Designing a minibinder against a heme NO-binding protein

The target is a bacterial heme NO-binding domain-containing protein.

Target sequence: MYGLVNKAVRDLVCATQGEDVWEEIVELAGIDEDTFISMRPYPDELTYKLVAAASERLQLPAAAILTLFGEHWTKFTAREGYGDLIRGSGDSVEEFLGNLDAMHARVAMSFPELRPPSFRVERGDEGLLLHYMSEREGLAPMVVGLLTGLGAHFKEEVEVTQVKSRAEHGHDVFLVRTRAASTT

Starting binder sequence: DEEIERIMRRVERMLRRELDRDIRELEEREEDDDDDDDDEERRIDYEELERDLNPFLDILRVILEFLNENGLGSPANNPEFLIFLMPFLQL

Computed backbone of the complex, before any changes:
Amino acid sequence: MYGLVNKAVRDLVCATQGEDVWEEIVELAGIDEDTFISMRPYPDELTYKLVAAASERLQLPAAAILTLFGEHWTKFTAREGYGDLIRGSGDSVEEFLGNLDAMHARVAMSFPELRPPSFRVERGDEGLLLHYMSEREGLAPMVVGLLTGLGAHFKEEVEVTQVKSRAEHGHDVFLVRTRAASTT
Amino acid sequence: DEEIERIMRRVERMLRRELDRDIRELEEREEDDDDDDDDEERRIDYEELERDLNPFLDILRVILEFLNENGLGSPANNPEFLIFLMPFLQL
């Protein structure tokens, strides 16, 4: 994964626990890197080691750590002046998700080495069904966090429920329900 | 095309600021090391860092072109939204 993903992990830990806890997590992970170049690709194993070490040190399940990172990503990438971060990028989370799979297909054509996932969307009775298929395992909880955080870009509250798991059904399926956020 | 190039110049400036921050962090760590810093193992390869930028920009350009072609408004006015999308490409 790109170093900016690992920097977001560092930022979350430093912001919530302090730099001393981050240093302990790096030592526990057994990695040589304690700083990252945002635009440099790193082995996926580095990210998995960080998550496992954070899980052990903070006494939280790895899935909870991944969901927190997904949610934090919105804050990490947000800057001052992004109150309407997605103004003009679509009218809703549902519209954005409806285009997501085609966007990934376009990127995969030009950059197959990224091995991007598939996010196929279909409308269900209770909301959108998002089919998540990836060569990478164990990242479904981070997808939950990212989808939840996506709501901030559209001024929507996003509820995500996993309705099928990769372990039992070959791929993950999420039920995504949205509603307008309170205007304040 | 001129609007896409304008936006990509904004994106590149933002990423270069991030790269400069990463470089400063690396330089601070090198200065904190003792006499072993004459080893080439610890040297910062600025050319390699520049080479990392181009593939990243190329990915963001493809995303921007897709959004523009599909009428997804003005992600063009928000370069950090392009960066926000990067985890969706890797997971």

All structures and binding outcomes here are computed predictions, and none has been measured in an experiment.

1. Should the binder carry Asp52→Phe, its affinity for the target is predicted to rise. In binder helix 2, the aspartate forms a salt bridge with target Arg40. Phenylalanine gives up the charge pair but stays against Arg40 and also reaches target Met39 and Pro41. A broad nonpolar face probably suits this loop better than a charge does. The change is carried forward into the parent sequence, the best design so far.

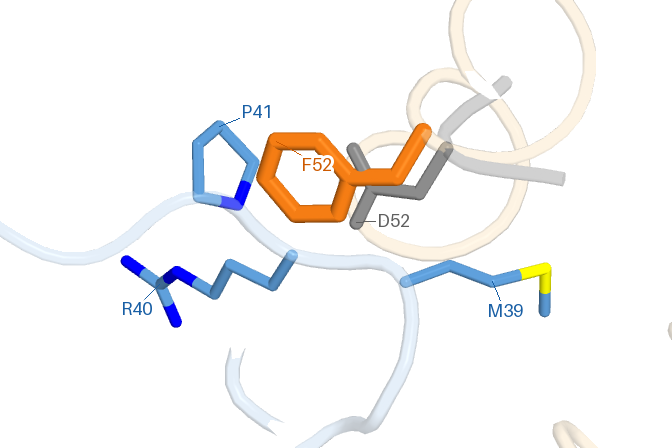
Asp52→Phe beside target Met39, Arg40 and Pro41, with the old side chain gray, the new one orange and target residues blue. Throughout, dashed lines are the polar contacts of just the one model drawn; the text counts only contacts that most of the models share.

2. Per the predictions, Leu72→Asp appears to be neutral. The leucine in binder helix 3 rests against target Asn99, whereas aspartate finds no lasting partner. Elsewhere, binder Asn78 picks up target Tyr82. The leucine's contact seems to contribute little, and the parent sequence stays as it is.

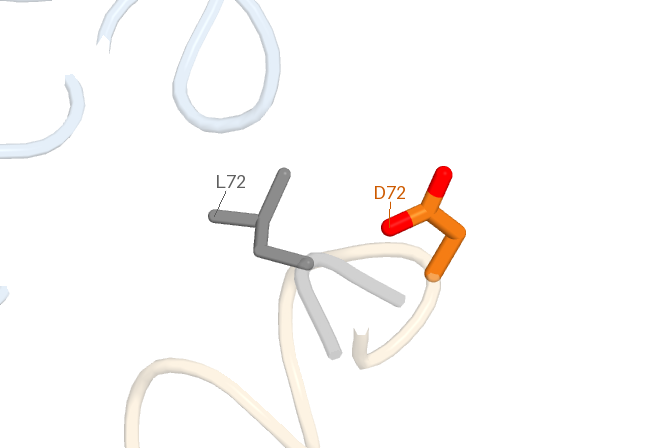
Leu72→Asp, with the old binder laid onto the new pose and no target residue near enough to draw.

3. With Leu72→Lys, the binder is expected to hold the target about as tightly as the parent sequence does. Lysine loses target Asn99 and only grazes target Gly88, Asp91 and Glu95, forming no salt bridge with either acid. Position 72 apparently tolerates either charge without benefit. Leucine stays.

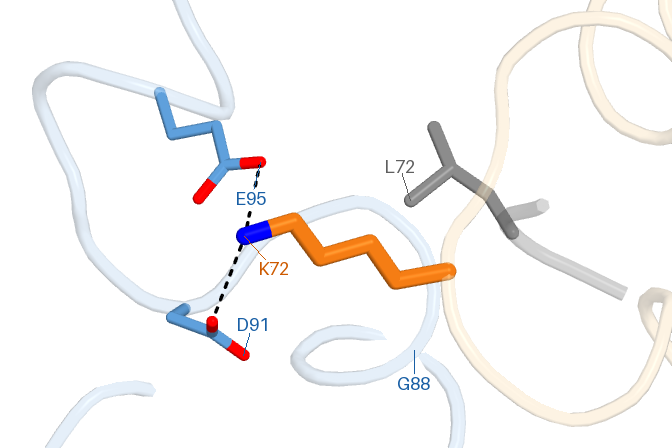
Leu72→Lys near target Gly88, Asp91 and Glu95, with the old binder laid onto the new pose.

4. Should the binder carry Asn77→Ala, its computed affinity holds steady. Neither side chain keeps in contact with the target from this spot in helix 3, which probably explains why the amide is dispensable. The change is not kept.

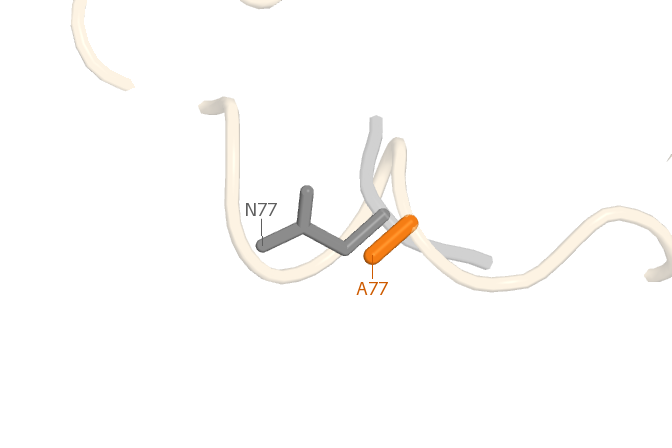
Asn77→Ala, with no target residue close enough to show.

5. Per the predictions, Leu19→Met + Phe66→Leu + Leu91→Gln appears to compromise binding. The binder's terminal Leu91 sits among target Tyr132, Leu139, Met142, Val143 and Leu146, its backbone hydrogen-bonded to target Tyr132 and Ser134. Glutamine leaves this pocket, merely brushing target Pro41, Glu113 and Leu114, and the pose shifts. In helix 2, binder Leu66 keeps target Arg106 but loses Ala102 and Met103. In helix 1, binder Met19 keeps target Met39 and adds Ile37. A polar amide's poor fit in a greasy pocket is a plausible cause, though no change is isolated. All three are dropped.

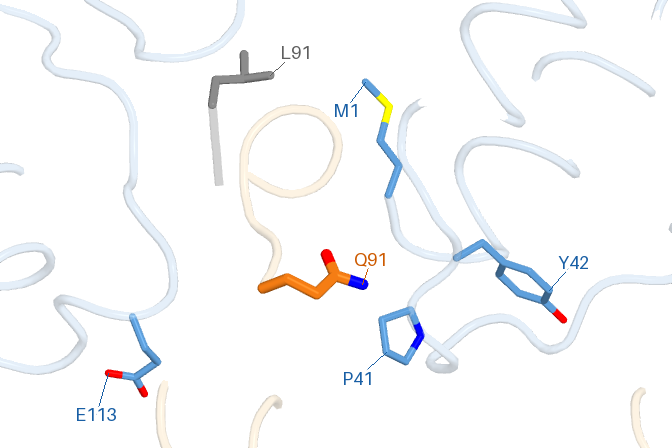
Leu91→Gln with target Met1, Pro41, Tyr42 and Glu113, the old binder laid onto the new pose.

6. With Ile83→Gly, the binder is predicted to hold the target more loosely. Both residues, in binder helix 4, only skim target Leu4 and Trp73, so their contacts do not explain the decline. Glycine's flexibility may destabilize the helix. Isoleucine stays.

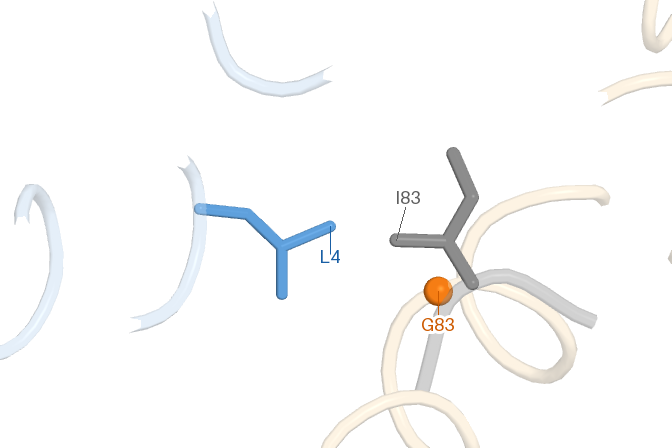
Ile83→Gly beside target Leu4.

7. Should the binder carry Leu26→Phe, its affinity is expected to fall. From helix 1, leucine hardly reaches target Thr35, while phenylalanine lies against it. Elsewhere, binder Glu18 comes close to the like charge of target Glu80. The bulkier ring may nudge the helix unfavorably, but the contacts give no firm explanation. The parent sequence stands.

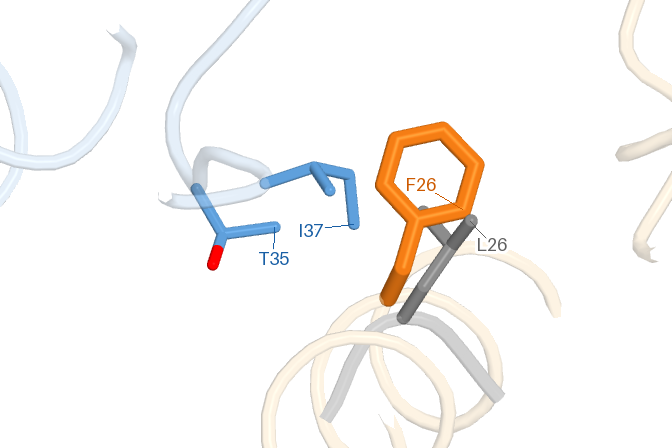
Leu26→Phe beside target Thr35 and Ile37.

8. As modelled, Phe56→Leu + Phe66→Leu + Asn78→Arg appears to weaken binding. Both helix 2 leucines keep the partners of the rings they replace: target Tyr2 and Met39 for position 56, and target Ala102, Met103 and Arg106 for position 66. In a binder loop, Arg78 stays on target Leu85, adds a hydrogen bond to its backbone and reaches target Ile86. However, binder Ile59, Val62 and Glu65 lose target Tyr2, Val107 and Arg106, respectively. The smaller side chains may seat helix 2 less well, although the changes cannot be judged separately. None is kept.

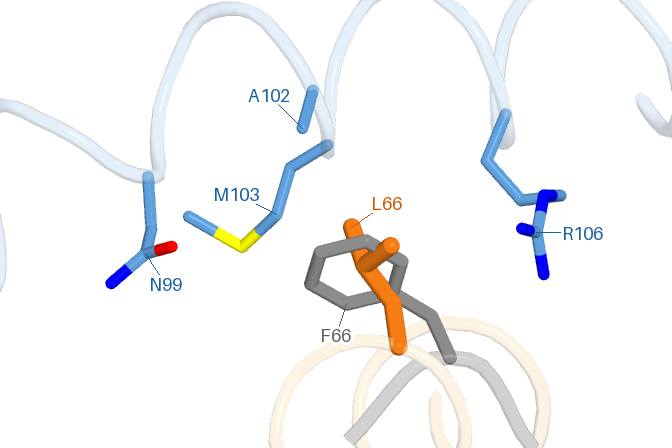
Phe66→Leu beside target Asn99, Ala102, Met103 and Arg106.

9. With Leu15→Trp + Asp58→Gly + Leu89→Phe, predicted binding is looser. In helix 1, binder Trp15 rests on target Met39 as leucine does. In helix 2, glycine all but gives up the aspartate's contact with target Phe111. In helix 4, binder Phe89 keeps target Val107 and adds Leu100, Met103 and His104. A helix softened by glycine or crowding by the larger rings could each be responsible. The parent sequence is unchanged.

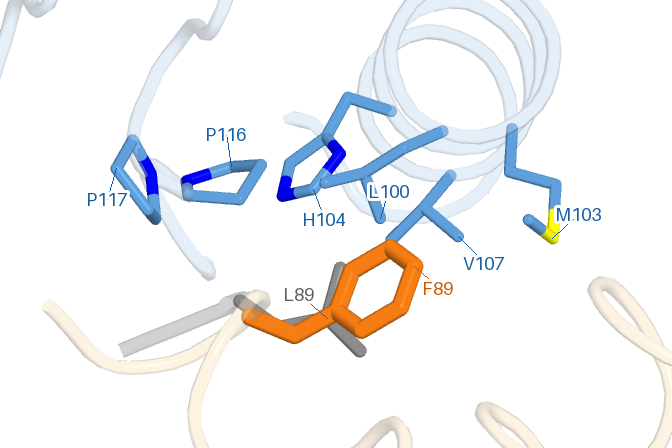
Leu89→Phe among target Leu100, Met103, His104, Val107, Pro116 and Pro117.

10. Should the binder carry Glu65→Asp, its predicted affinity stays about level. The helix 2 glutamate forms a salt bridge with target Arg106, which the shorter aspartate scarcely reaches. This charge pair therefore seems to count for little. Glutamate stays.

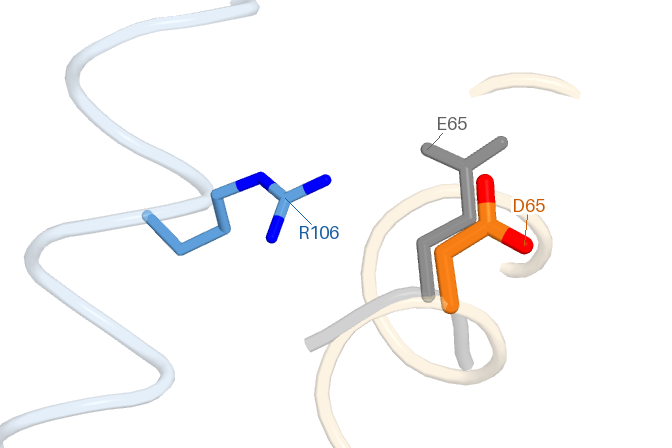
Glu65→Asp beside target Arg106.

11. Per the predictions, Leu89→Pro appears to boost binding. Near the end of binder helix 4, leucine contacts target Val107, and proline contacts both Val107 and His104. Elsewhere, binder Arg21 gains a salt bridge with target Glu80, and nonpolar contacts are both made and lost. Proline often disrupts helices, but this close to the chain's end its rigid ring may help set the path of the last residues into the pocket. The change joins the parent sequence.

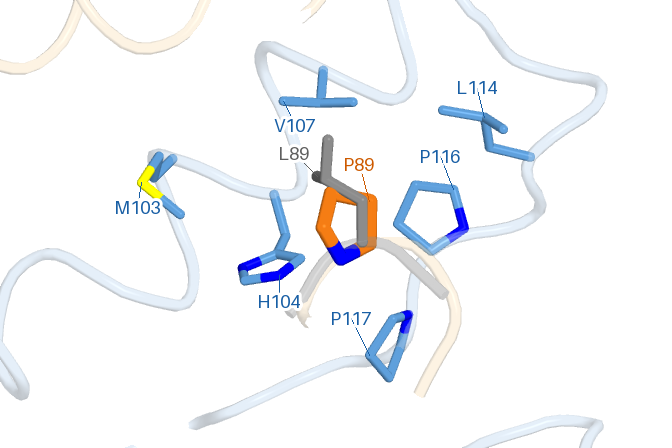
Leu89→Pro among target Met103, His104, Val107, Leu114, Pro116 and Pro117.

12. With Ile63→Met + Pro75→Leu + Pro87→Met, the binder is predicted to hold the target more tightly. In helix 4, binder Pro87 touches target Val5 and Trp73; methionine keeps these and extends to target Phe69, Met142 and Leu146. In helix 2, binder Met63 settles onto target Met103, which isoleucine only grazes. In helix 3, binder Leu75 keeps target Phe154 but loses Asp91. Binder Phe88 also loses its backbone hydrogen bond to target His104. Fuller packing of the hydrophobic pocket is a plausible reason for the gain, as is removing prolines from helices, but no single change can be credited. All three are carried forward.

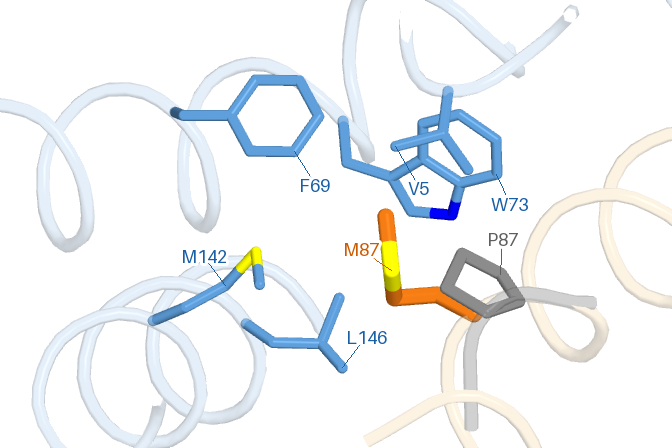
Pro87→Met among target Val5, Phe69, Trp73, Met142 and Leu146.

13. Should the binder carry Leu72→Met, its affinity is expected to hold steady. Leucine now lies against target Asp91, Glu95 and Asn99, and methionine keeps Asn99 while trading the acids for target Phe96. Together with the aspartate and lysine trials, this suggests a permissive position. The parent sequence keeps leucine.

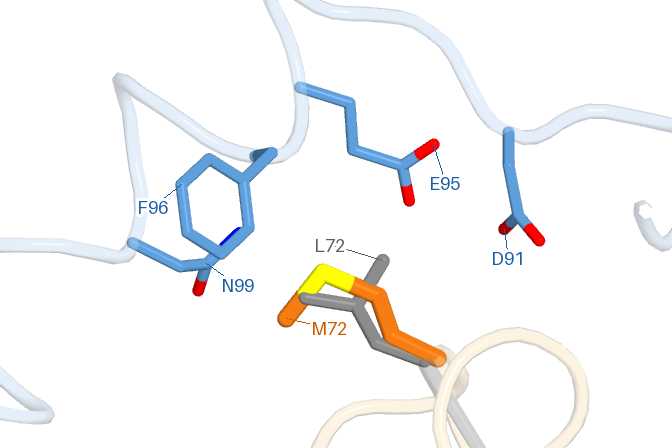
Leu72→Met beside target Asp91, Glu95, Phe96 and Asn99.

14. As computed, Val11→Ala appears to be neutral. Neither residue has a lasting target contact from this part of helix 1, and the smaller side chain seems to leave the interface undisturbed. The change is not adopted.

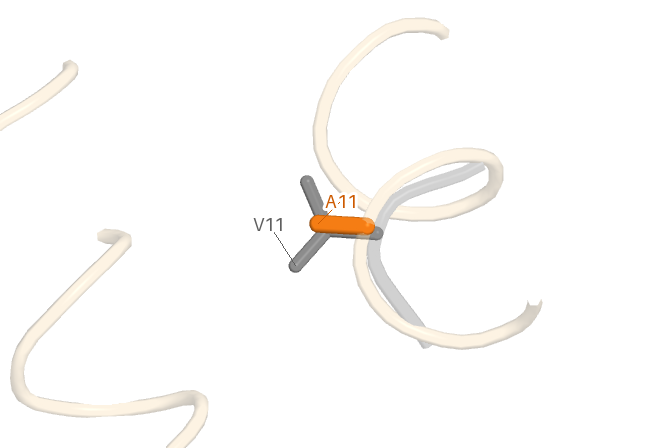
Val11→Ala, with no target residue within drawing range.

15. With Ile83→Val, modelled binding is much like that of the parent sequence. The helix 4 isoleucine now rests on target Thr77, and valine does the same. Set beside the earlier glycine result, this suggests that the position can spare a little bulk but not its whole side chain. Isoleucine stays.

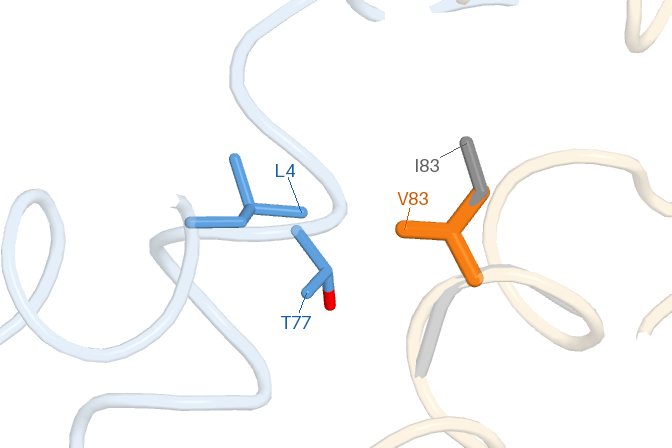
Ile83→Val beside target Leu4 and Thr77.

16. Should the binder carry Met87→Trp, its predicted affinity falls. Tryptophan keeps methionine's partners in the pocket, target Val5, Phe69, Trp73, Met142 and Leu146, and adds target Leu4 and Ala8. Meanwhile, in helix 1, binder Glu18 loses target Leu4 and binder Arg29 loses its hydrogen bond to target Thr35. The rigid indole may overfill a space to which flexible methionine adapts. Methionine is retained.

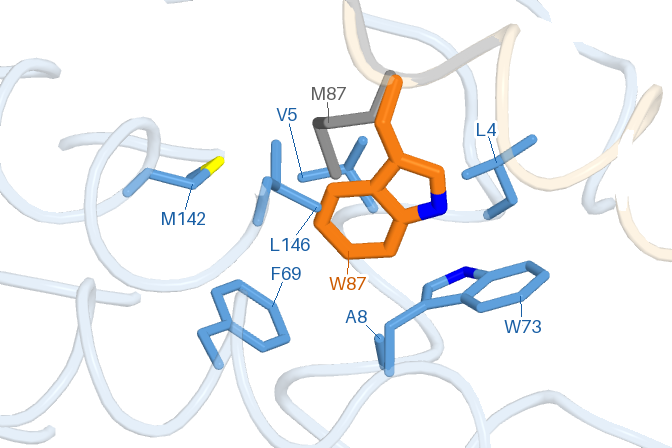
Met87→Trp among target Leu4, Val5, Ala8, Phe69, Trp73, Met142 and Leu146.

17. Per the predictions, Pro55→Asn appears to make little difference to binding. The helix 2 proline has no steady target partner, and asparagine only brushes target Phe111. Replacing a helical proline apparently brings no automatic benefit. The parent sequence stands.

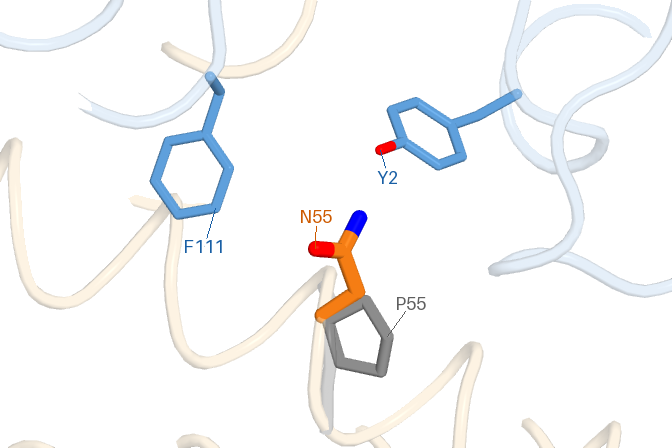
Pro55→Asn near target Tyr2 and Phe111.

The best design overall comes from trial 12 and carries Asp52→Phe + Ile63→Met + Pro75→Leu + Pro87→Met + Leu89→Pro. It is predicted to bind far better than the starting design, and its interface is modelled with confidence.

Final binder sequence: DEEIERIMRRVERMLRRELDRDIRELEEREEDDDDDDDDEERRIDYEELERFLNPFLDILRVMLEFLNENGLGSLANNPEFLIFLMMFPQL

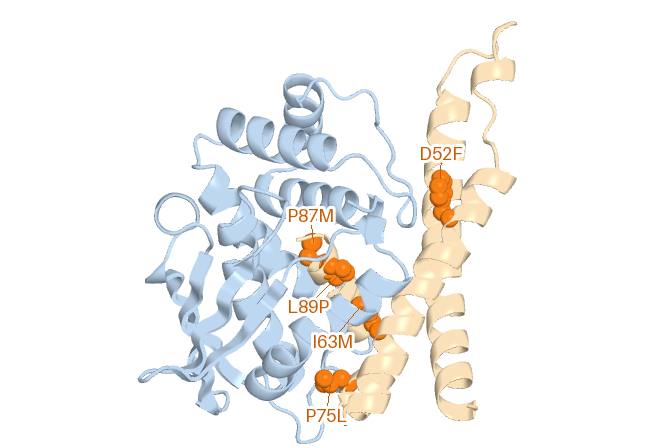
The whole final complex, with the target pale blue, the binder pale orange and side chains that differ from the start as orange spheres.

The predictions favor a binder that fills the target's hydrophobic pocket with helix 4 and its tail. Binder Phe81, Phe84, Met87, Phe88 and Leu91 meet a lining that includes target Trp73, Phe96, Met142 and Leu146, while binder Gln90 and Leu91 add backbone hydrogen bonds. Methionine is favored over tryptophan at binder position 87, proline over leucine at 89, and isoleucine or valine serves at 83. Binder Met63, Leu75 and Met87 improve on the starting residues as a group.

Along helix 2, the predictions favor binder Phe52 against the target loop from Met39 to Pro41, and probably the rings of binder Phe56 and Phe66, which are replaced only in combinations. Helix 1 offers Glu18, Asp22 and Glu25 to target Lys7 and Arg10, though no trial tests these salt bridges. Binder positions 11, 55, 65, 72 and 77 tolerate the substitutions tried without gain.

The predictions disfavor glycine at binder position 83 and larger aromatic side chains at 26 and 87, even where they touch more of the target. Less certainly, they also disfavor a polar side chain in place of binder Leu91.